Interviewer: The target is a DUF218 domain-containing protein from Planctomycetia.

Target sequence: MTILPKDLFCSDEAPQADAAIVCGSSDAEELQQRTAAAVQLLLAGKTGLLLLCAGGRGGSQTESDEATQMLSLAEQAGARSQQIISVPGAGEISEIARECGKLLKQDVRLSSIRSLWLVSSAWHMLRVRIVMKHRLPRQLKLFCHPTAAGITAANWMKQPRGRALAENEIRLIDKLLKNGYSLK

Starting minibinder: DDDDEEDFKRRGRRAARKLMRQLREALRRGGPGDREEIEDLAGIIEIFLRFQRRALSEEQVREMRRLLREAQ

A model of the two together, with the target as the first chain:
Amino acid sequence: MTILPKDLFCSDEAPQADAAIVCGSSDAEELQQRTAAAVQLLLAGKTGLLLLCAGGRGGSQTESDEATQMLSLAEQAGARSQQIISVPGAGEISEIARECGKLLKQDVRLSSIRSLWLVSSAWHMLRVRIVMKHRLPRQLKLFCHPTAAGITAANWMKQPRGRALAENEIRLIDKLLKNGYSLK
Amino acid sequence: DDDDEEDFKRRGRRAARKLMRQLREALRRGGPGDREEIEDLAGIIEIFLRFQRRALSEEQVREMRRLLREAQ
Repeated sequence: MTILPKDLFCSDEAPQADAAIVCGSSDAEELQQRTAAAVQLLLAGKTGLLLLCAGGRGGSQTESDEATQMLSLAEQAGARSQQIISVPGAGEISEIARECGKLLKQDVRLSSIRSLWLVSSAWHMLRVRIVMKHRLPRQLKLFCHPTAAGITAANWMKQPRGRALAENEIRLIDKLLKNGYSLK
Repeated sequence: DDDDEEDFKRRGRRAARKLMRQLREALRRGGPGDREEIEDLAGIIEIFLRFQRRALSEEQVREMRRLLREAQ
């Protein structure tokens, strides 16, 4: 299976989804861009809940600087506290998927979710989709909502950082596919 | 499939009962210290009703709407 750099930049159109998973980042600019993109979905009426996923040690609680920044950014952009669920942190996508999977079973506000937006940086989207599809319940519909700013499909080749990110994402996805993950 | 659909509805109906009970009790207490809890629960119920309504009975939808009006 060959992944081309253009395949990384998944985007979906949907009228709405029941909630949105928002992937945190240690990069402050990306964190702001991802959070803003997620709040745009709320303001457009395309979702009712943001699951703000921030890094933390082994799924411990969300008191990292990243979690505080995400919450502040979401509220400044117009999200209300009832629209936000903090997800106990994990340093990588598979841990985020595990913790969100637990919340889908345990949190009353998420009891009947059938569809989710996946919100992350455009260059990150394919790997997020692959991991979430693998680890979340198979009946869930997953829609990609990448950031429009930063490294995108239109500019990744023009920047050394964009080229490095694309190469690394392809390498990581190839490893996932060899370990039984599916592109579909 | 039918089993997944029944589980979806069962979970939704149980969640709706829990949320409505919590809001009903907060409204019954109705003191100044309960106003924030009432507003929070009403917001949660409004979101649930808007995005997860398909798991609810029509009776539950009507009761949620009644509670939201009372909470205003």

Designer: All structures and binding effects here are computed predictions, not measurements.

Interviewer: The first mutant carries K18Q and G43V, where the binder grazes target V108 and Q82, respectively. How would they change engagement?

Designer: They weaken predicted engagement. Both new side chains pack against those neighbors, but binder I47 loses target Q82, and binder R54 loses its salt bridge to target D18. Those losses may outweigh the gains. The starting design remains the template.

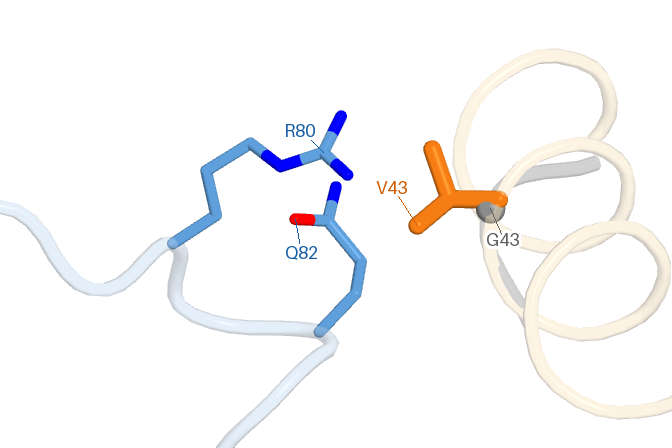
G43V near target R80 and Q82, with the old side chain gray, the new one orange and target residues blue. Here and below, any dashes link polar atoms that lie close in one sampled model; the discussion ignores those that don't recur across predictions.

Interviewer: Take F8Q, A15E, I44W and F51S. Binder F8 touches target S112 and R114, A15 meets V108, I44 meets R109, and F51 lies against Q16, D18, T47 and G48. Do these substitutions affect binding at all?

Designer: Yes, they greatly weaken predicted binding, and no reliable pose emerges. Three nonpolar contacts turn polar and a fourth grows bulky, so several could be responsible.

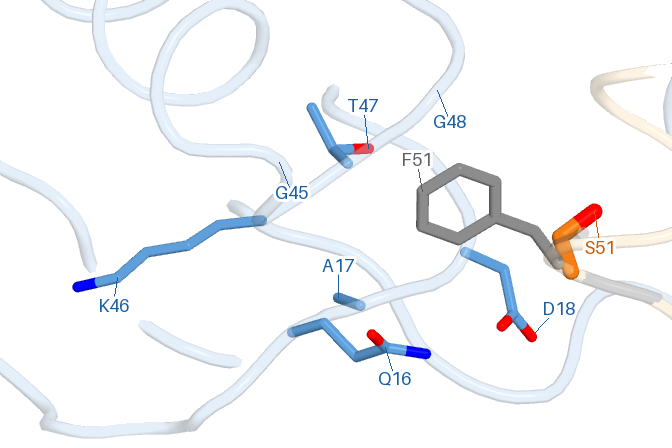
F51S overlaid on the template's pose, beside target Q16–D18 and G45–G48.

Interviewer: Now E5D, R11N, G12Y and E39Q. Binder E5 forms a salt bridge with target R114, R11 and G12 hydrogen-bond to S111 and S112, and E39 brushes Q82. Is binding preserved?

Designer: No, it's predicted to fall sharply, with no convincing placement. Shorter side chains at 5 and 11 may miss their partners, and tyrosine may crowd the space at 12.

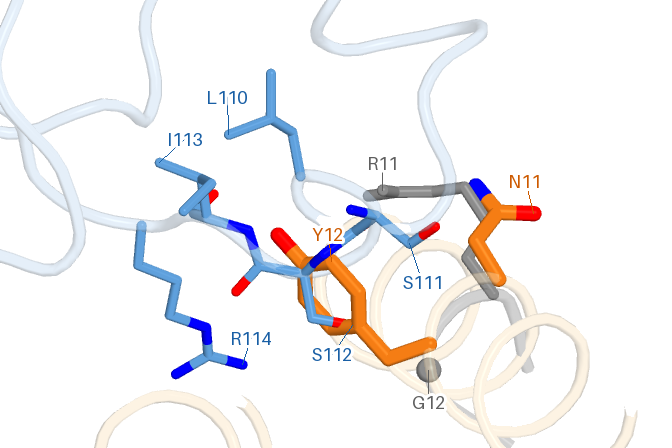
G12Y and R11N overlaid on the template's pose, beside target L110–R114.

Interviewer: How would F51W and R54P change engagement? Binder F51 rests on the target loops around D18 and T47, while R54 pairs with target D18 but sits against the positive R114.

Designer: They strengthen modelled engagement, and this mutant becomes the template. W51 keeps phenylalanine's contacts and adds target A17, G45 and K46, so the larger ring probably covers these loops better. P54 makes no lasting contact, giving up the salt bridge but also the likely repulsion. Either substitution could drive the gain.

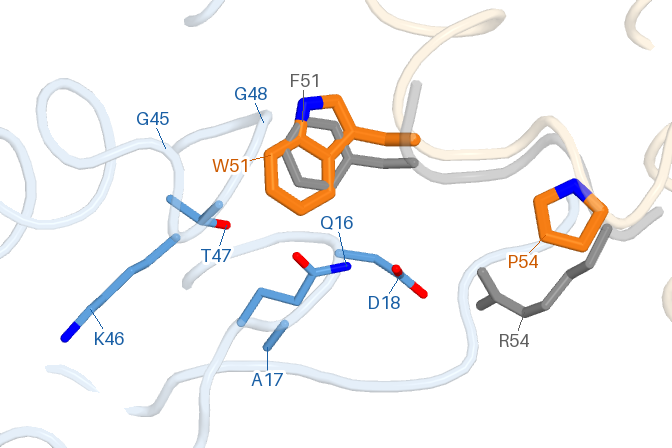
F51W and R54P with target Q16–D18 and G45–G48.

Interviewer: Do G43A and I44V do anything to binding? Binder G43 skims target Q82, and I44 now sits against Q82 and R109.

Designer: Yes, predicted binding is far weaker, and the model cannot settle on a complex. Valine may trim useful packing, though the contacts don't explain so large an effect from such small changes.

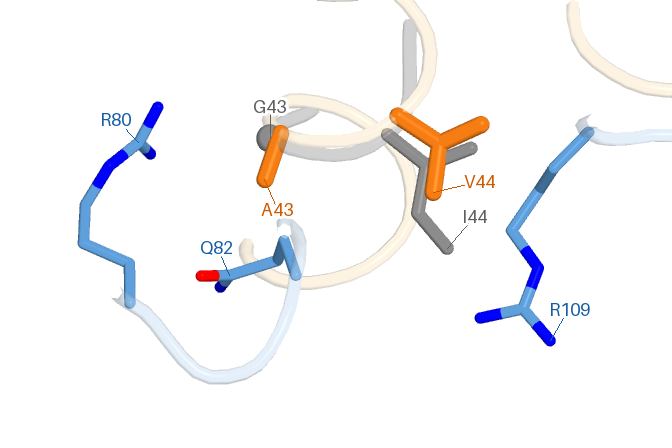
I44V and G43A overlaid on the template's pose, near target R80, Q82 and R109.

Interviewer: Another mutant combines I44V with F8T, E46I and R50D. Binder F8 leans on target S112 and R114, while E46 and R50 only brush R80 and G45. Is binding preserved?

Designer: No, the prediction is much poorer, with no dependable pose. Shrinking two packing residues could loosen both of the binder's contacting helices, and the charge changes may contribute.

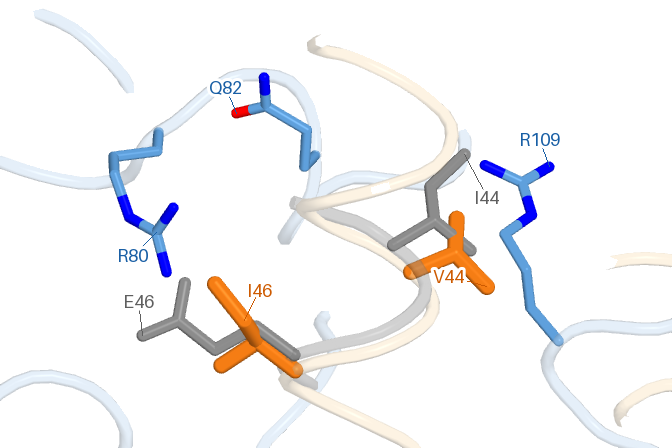
I44V and E46I overlaid on the template's pose, near target R80, Q82 and R109.

Interviewer: How would E5S and E46A change engagement? Binder E5 pairs with target R114, and E46 lies at the edge of R80.

Designer: They weaken it greatly in the prediction, leaving the placement uncertain. Both remove a negative charge near a target arginine, so lost attraction is a plausible cause.

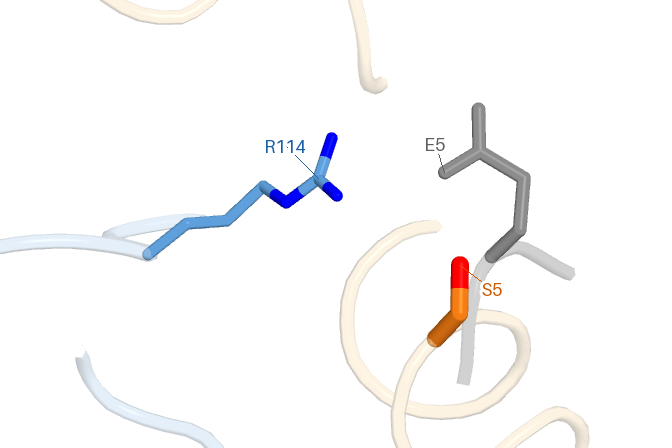
E5S beside target R114.

Interviewer: Consider F8W, E39A, G43E and W51F. Binder F8 contacts target S112 and R114, E39 and G43 graze Q82, and W51 spans the two loops. Does binding change at all?

Designer: Not really, it's predicted to be about neutral, so the template stays. W8 adds a hydrogen bond to the target's S112 backbone, and E43 packs against R80 and Q82, forming a salt bridge with R80. A39 drops out of contact, and F51 gives up target A17, G45 and K46. Gains and losses may cancel.

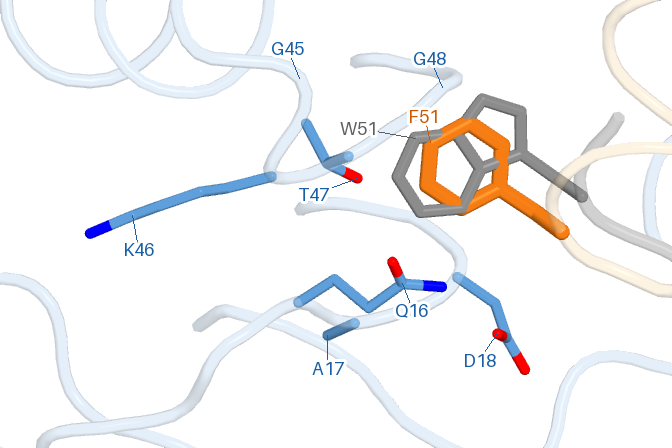
W51F beside target Q16–D18 and G45–G48.

Interviewer: Is binding preserved with E5Y, E46T, Q52P and A55L? The two glutamates face target R114 and R80. Binder Q52 hydrogen-bonds to the backbone of target R109 and S112, and A55 just reaches S112.

Designer: No, modelled binding is greatly reduced, without a trustworthy pose. Both acidic groups are gone again, and proline cannot donate glutamine's hydrogen bonds and may distort the second helix. No single cause stands out.

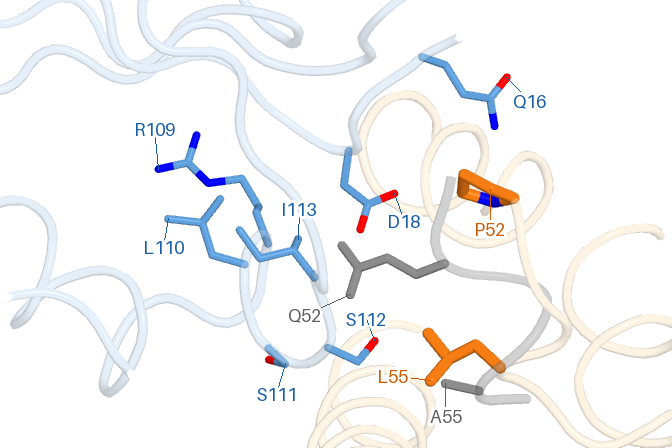
Q52P and A55L overlaid on the template's pose, near target Q16, D18 and R109–I113.

Interviewer: How would G43A with W51F change engagement? These are the binder's light touch on target Q82 and its broad contact with the loops.

Designer: Predicted engagement is far weaker, and no clear binding position emerges. F51 was tolerated in the mutant containing G43E, and both G43A mutants fare badly, which casts suspicion on alanine. Size alone can't explain that, since glutamate is larger.

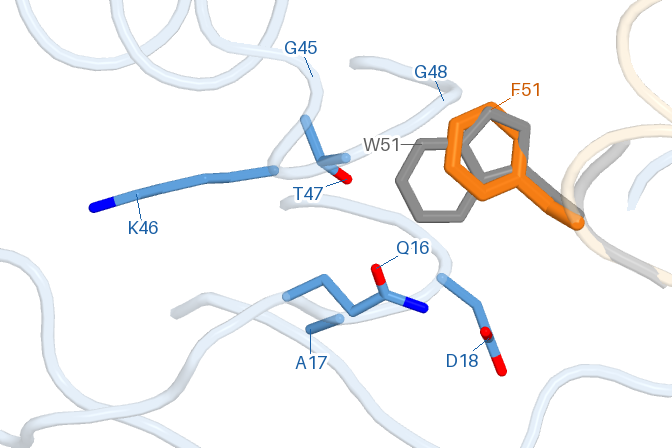
W51F overlaid on the template's pose, beside target Q16–D18 and G45–G48.

Interviewer: Do I47Q and Q52R do anything to binding? Binder I47 nestles against target L49, Q82 and Q83, while Q52 bonds to the backbone of R109 and S112.

Designer: Yes, they weaken it considerably in the model. Q47 only skims target G48, Q82 and Q83, and no longer meets L49. R52 still finds backbone partners, target R109 and S111, but binder R11 loses S111 and I44 loses Q82. The patch at L49 probably prefers a nonpolar partner, and R52 may displace R11.

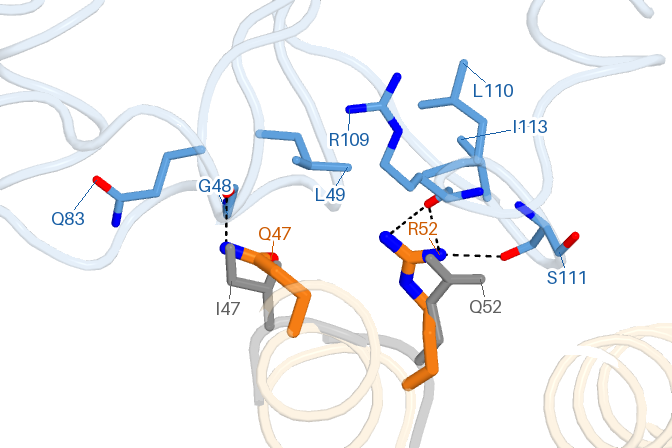
Q52R and I47Q among target G48, L49, Q83, R109–S111 and I113.

Interviewer: Next are F8Y, R11T, A15H and F48V. Binder F8 touches target S112 and R114, R11 bonds to the S111 backbone, and A15 and F48 lightly contact V108 and its neighbors. Is binding preserved?

Designer: No, it's expected to drop steeply, and the model offers no credible pose. Threonine may be too short for arginine's hydrogen bond, and histidine may crowd the target loop.

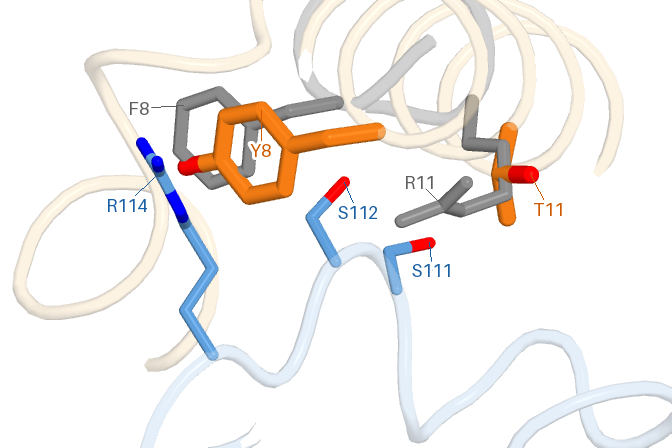
F8Y and R11T overlaid on the template's pose, near target S111, S112 and R114.

Interviewer: How would K18Q with A55L change engagement? Binder K18 grazes target V108, and A55 grazes S112.

Designer: They strengthen predicted engagement, giving a new template. Binder Q18 packs against target V108, and L55 against R114. Binder F8 gains target I113 and Q139, and R11 gains S112, although Q52 loses its backbone hydrogen bonds. Leucine probably suits the nonpolar stem of R114. Both substitutions appeared in poorer mutants, so their companions evidently matter.

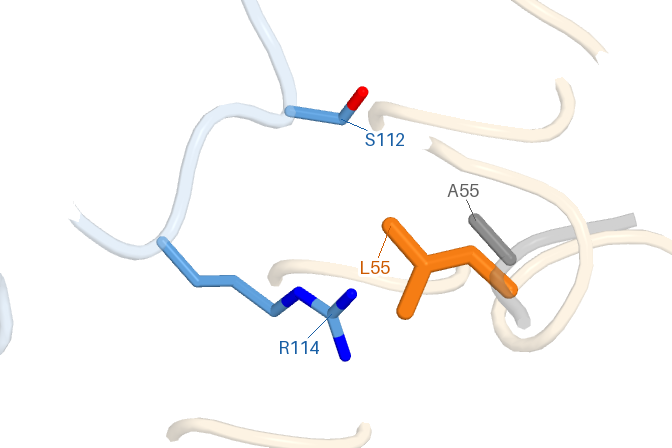
A55L with target S112 and R114.

Interviewer: Do Q22M, R53G, V61I and L68V do anything to binding? None of these binder positions stays in contact with the target.

Designer: Yes, they strengthen it in the prediction, and all four join the template. The new residues also lack steady contacts. Elsewhere, binder Q52 gains a hydrogen bond to target D18, while F8 loses I113 and D40 loses its bond to Q82. The helices may settle differently, but the contacts don't clearly explain the gain.

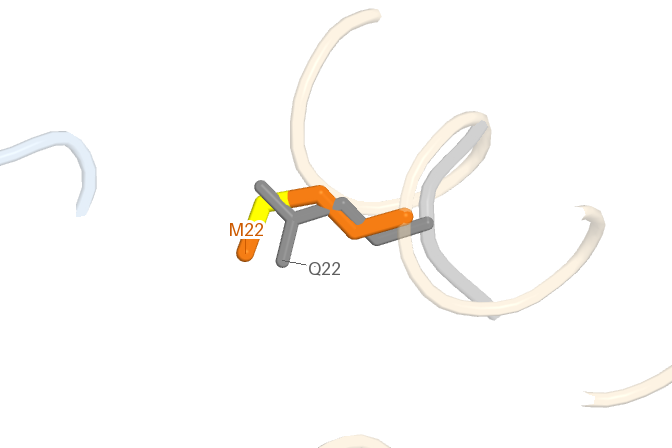
Q22M, with no target residue close enough to be drawn.

Interviewer: Is binding preserved with A15R and W51S? Binder A15 sits against target V108, and W51 covers the two loops.

Designer: No, predicted binding is much reduced, with no reliable complex. Serine cannot cover the surface an aromatic ring does, and arginine may fit poorly against valine. Either could account for it.

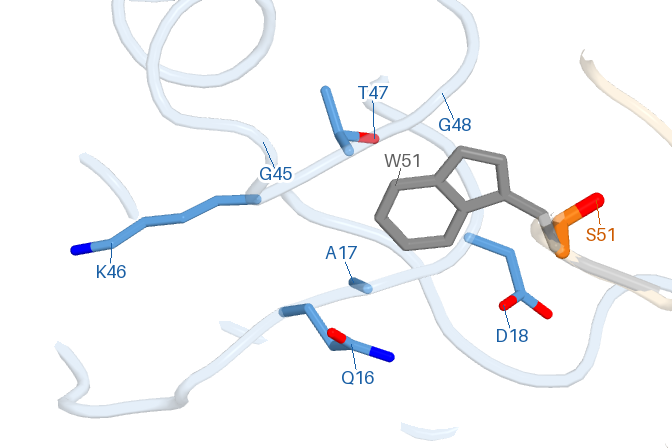
W51S overlaid on the template's pose, beside target Q16–D18 and G45–G48.

Interviewer: Which design comes out best overall?

Designer: The one carrying K18Q, Q22M, F51W, R53G, R54P, A55L, V61I and L68V. It is predicted to bind far better than the start, with a confidently modelled interface.

Final sequence: DDDDEEDFKRRGRRAARQLMRMLREALRRGGPGDREEIEDLAGIIEIFLRWQGPLLSEEQIREMRRLVREAQ

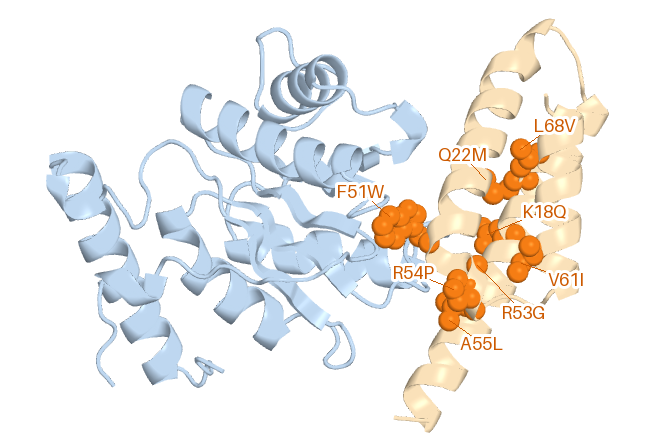
The final complex, with the target pale blue, the binder pale orange and side chains that differ from the start as orange spheres.

Interviewer: What does this target want from a binder?

Designer: The predictions favor packing against its loops, supported by a few hydrogen bonds. The binder's second helix offers an aromatic at 51, tryptophan in the best design, across target Q16–D18 and G45–G48. Nonpolar I47 meets target L49, I44 meets Q82 and R109, and L55 meets R114, while polar Q52 bonds to D18 and S112.

On the first helix, they favor an aromatic at 8 against target R114 and Q139, and a long hydrogen-bond donor, R11, reaching the S111 backbone. Small A15, neutral Q18 and nonpolar L19 gather around target V108.

They disfavor serine at 51, glutamine at 47, valine at 44, alanine at 43 and larger residues at 15. Mutants replacing binder E5 or E46 also fare badly, though neither is a steady contact in the final model. Every substitution comes with others, so these preferences are inferences from combinations.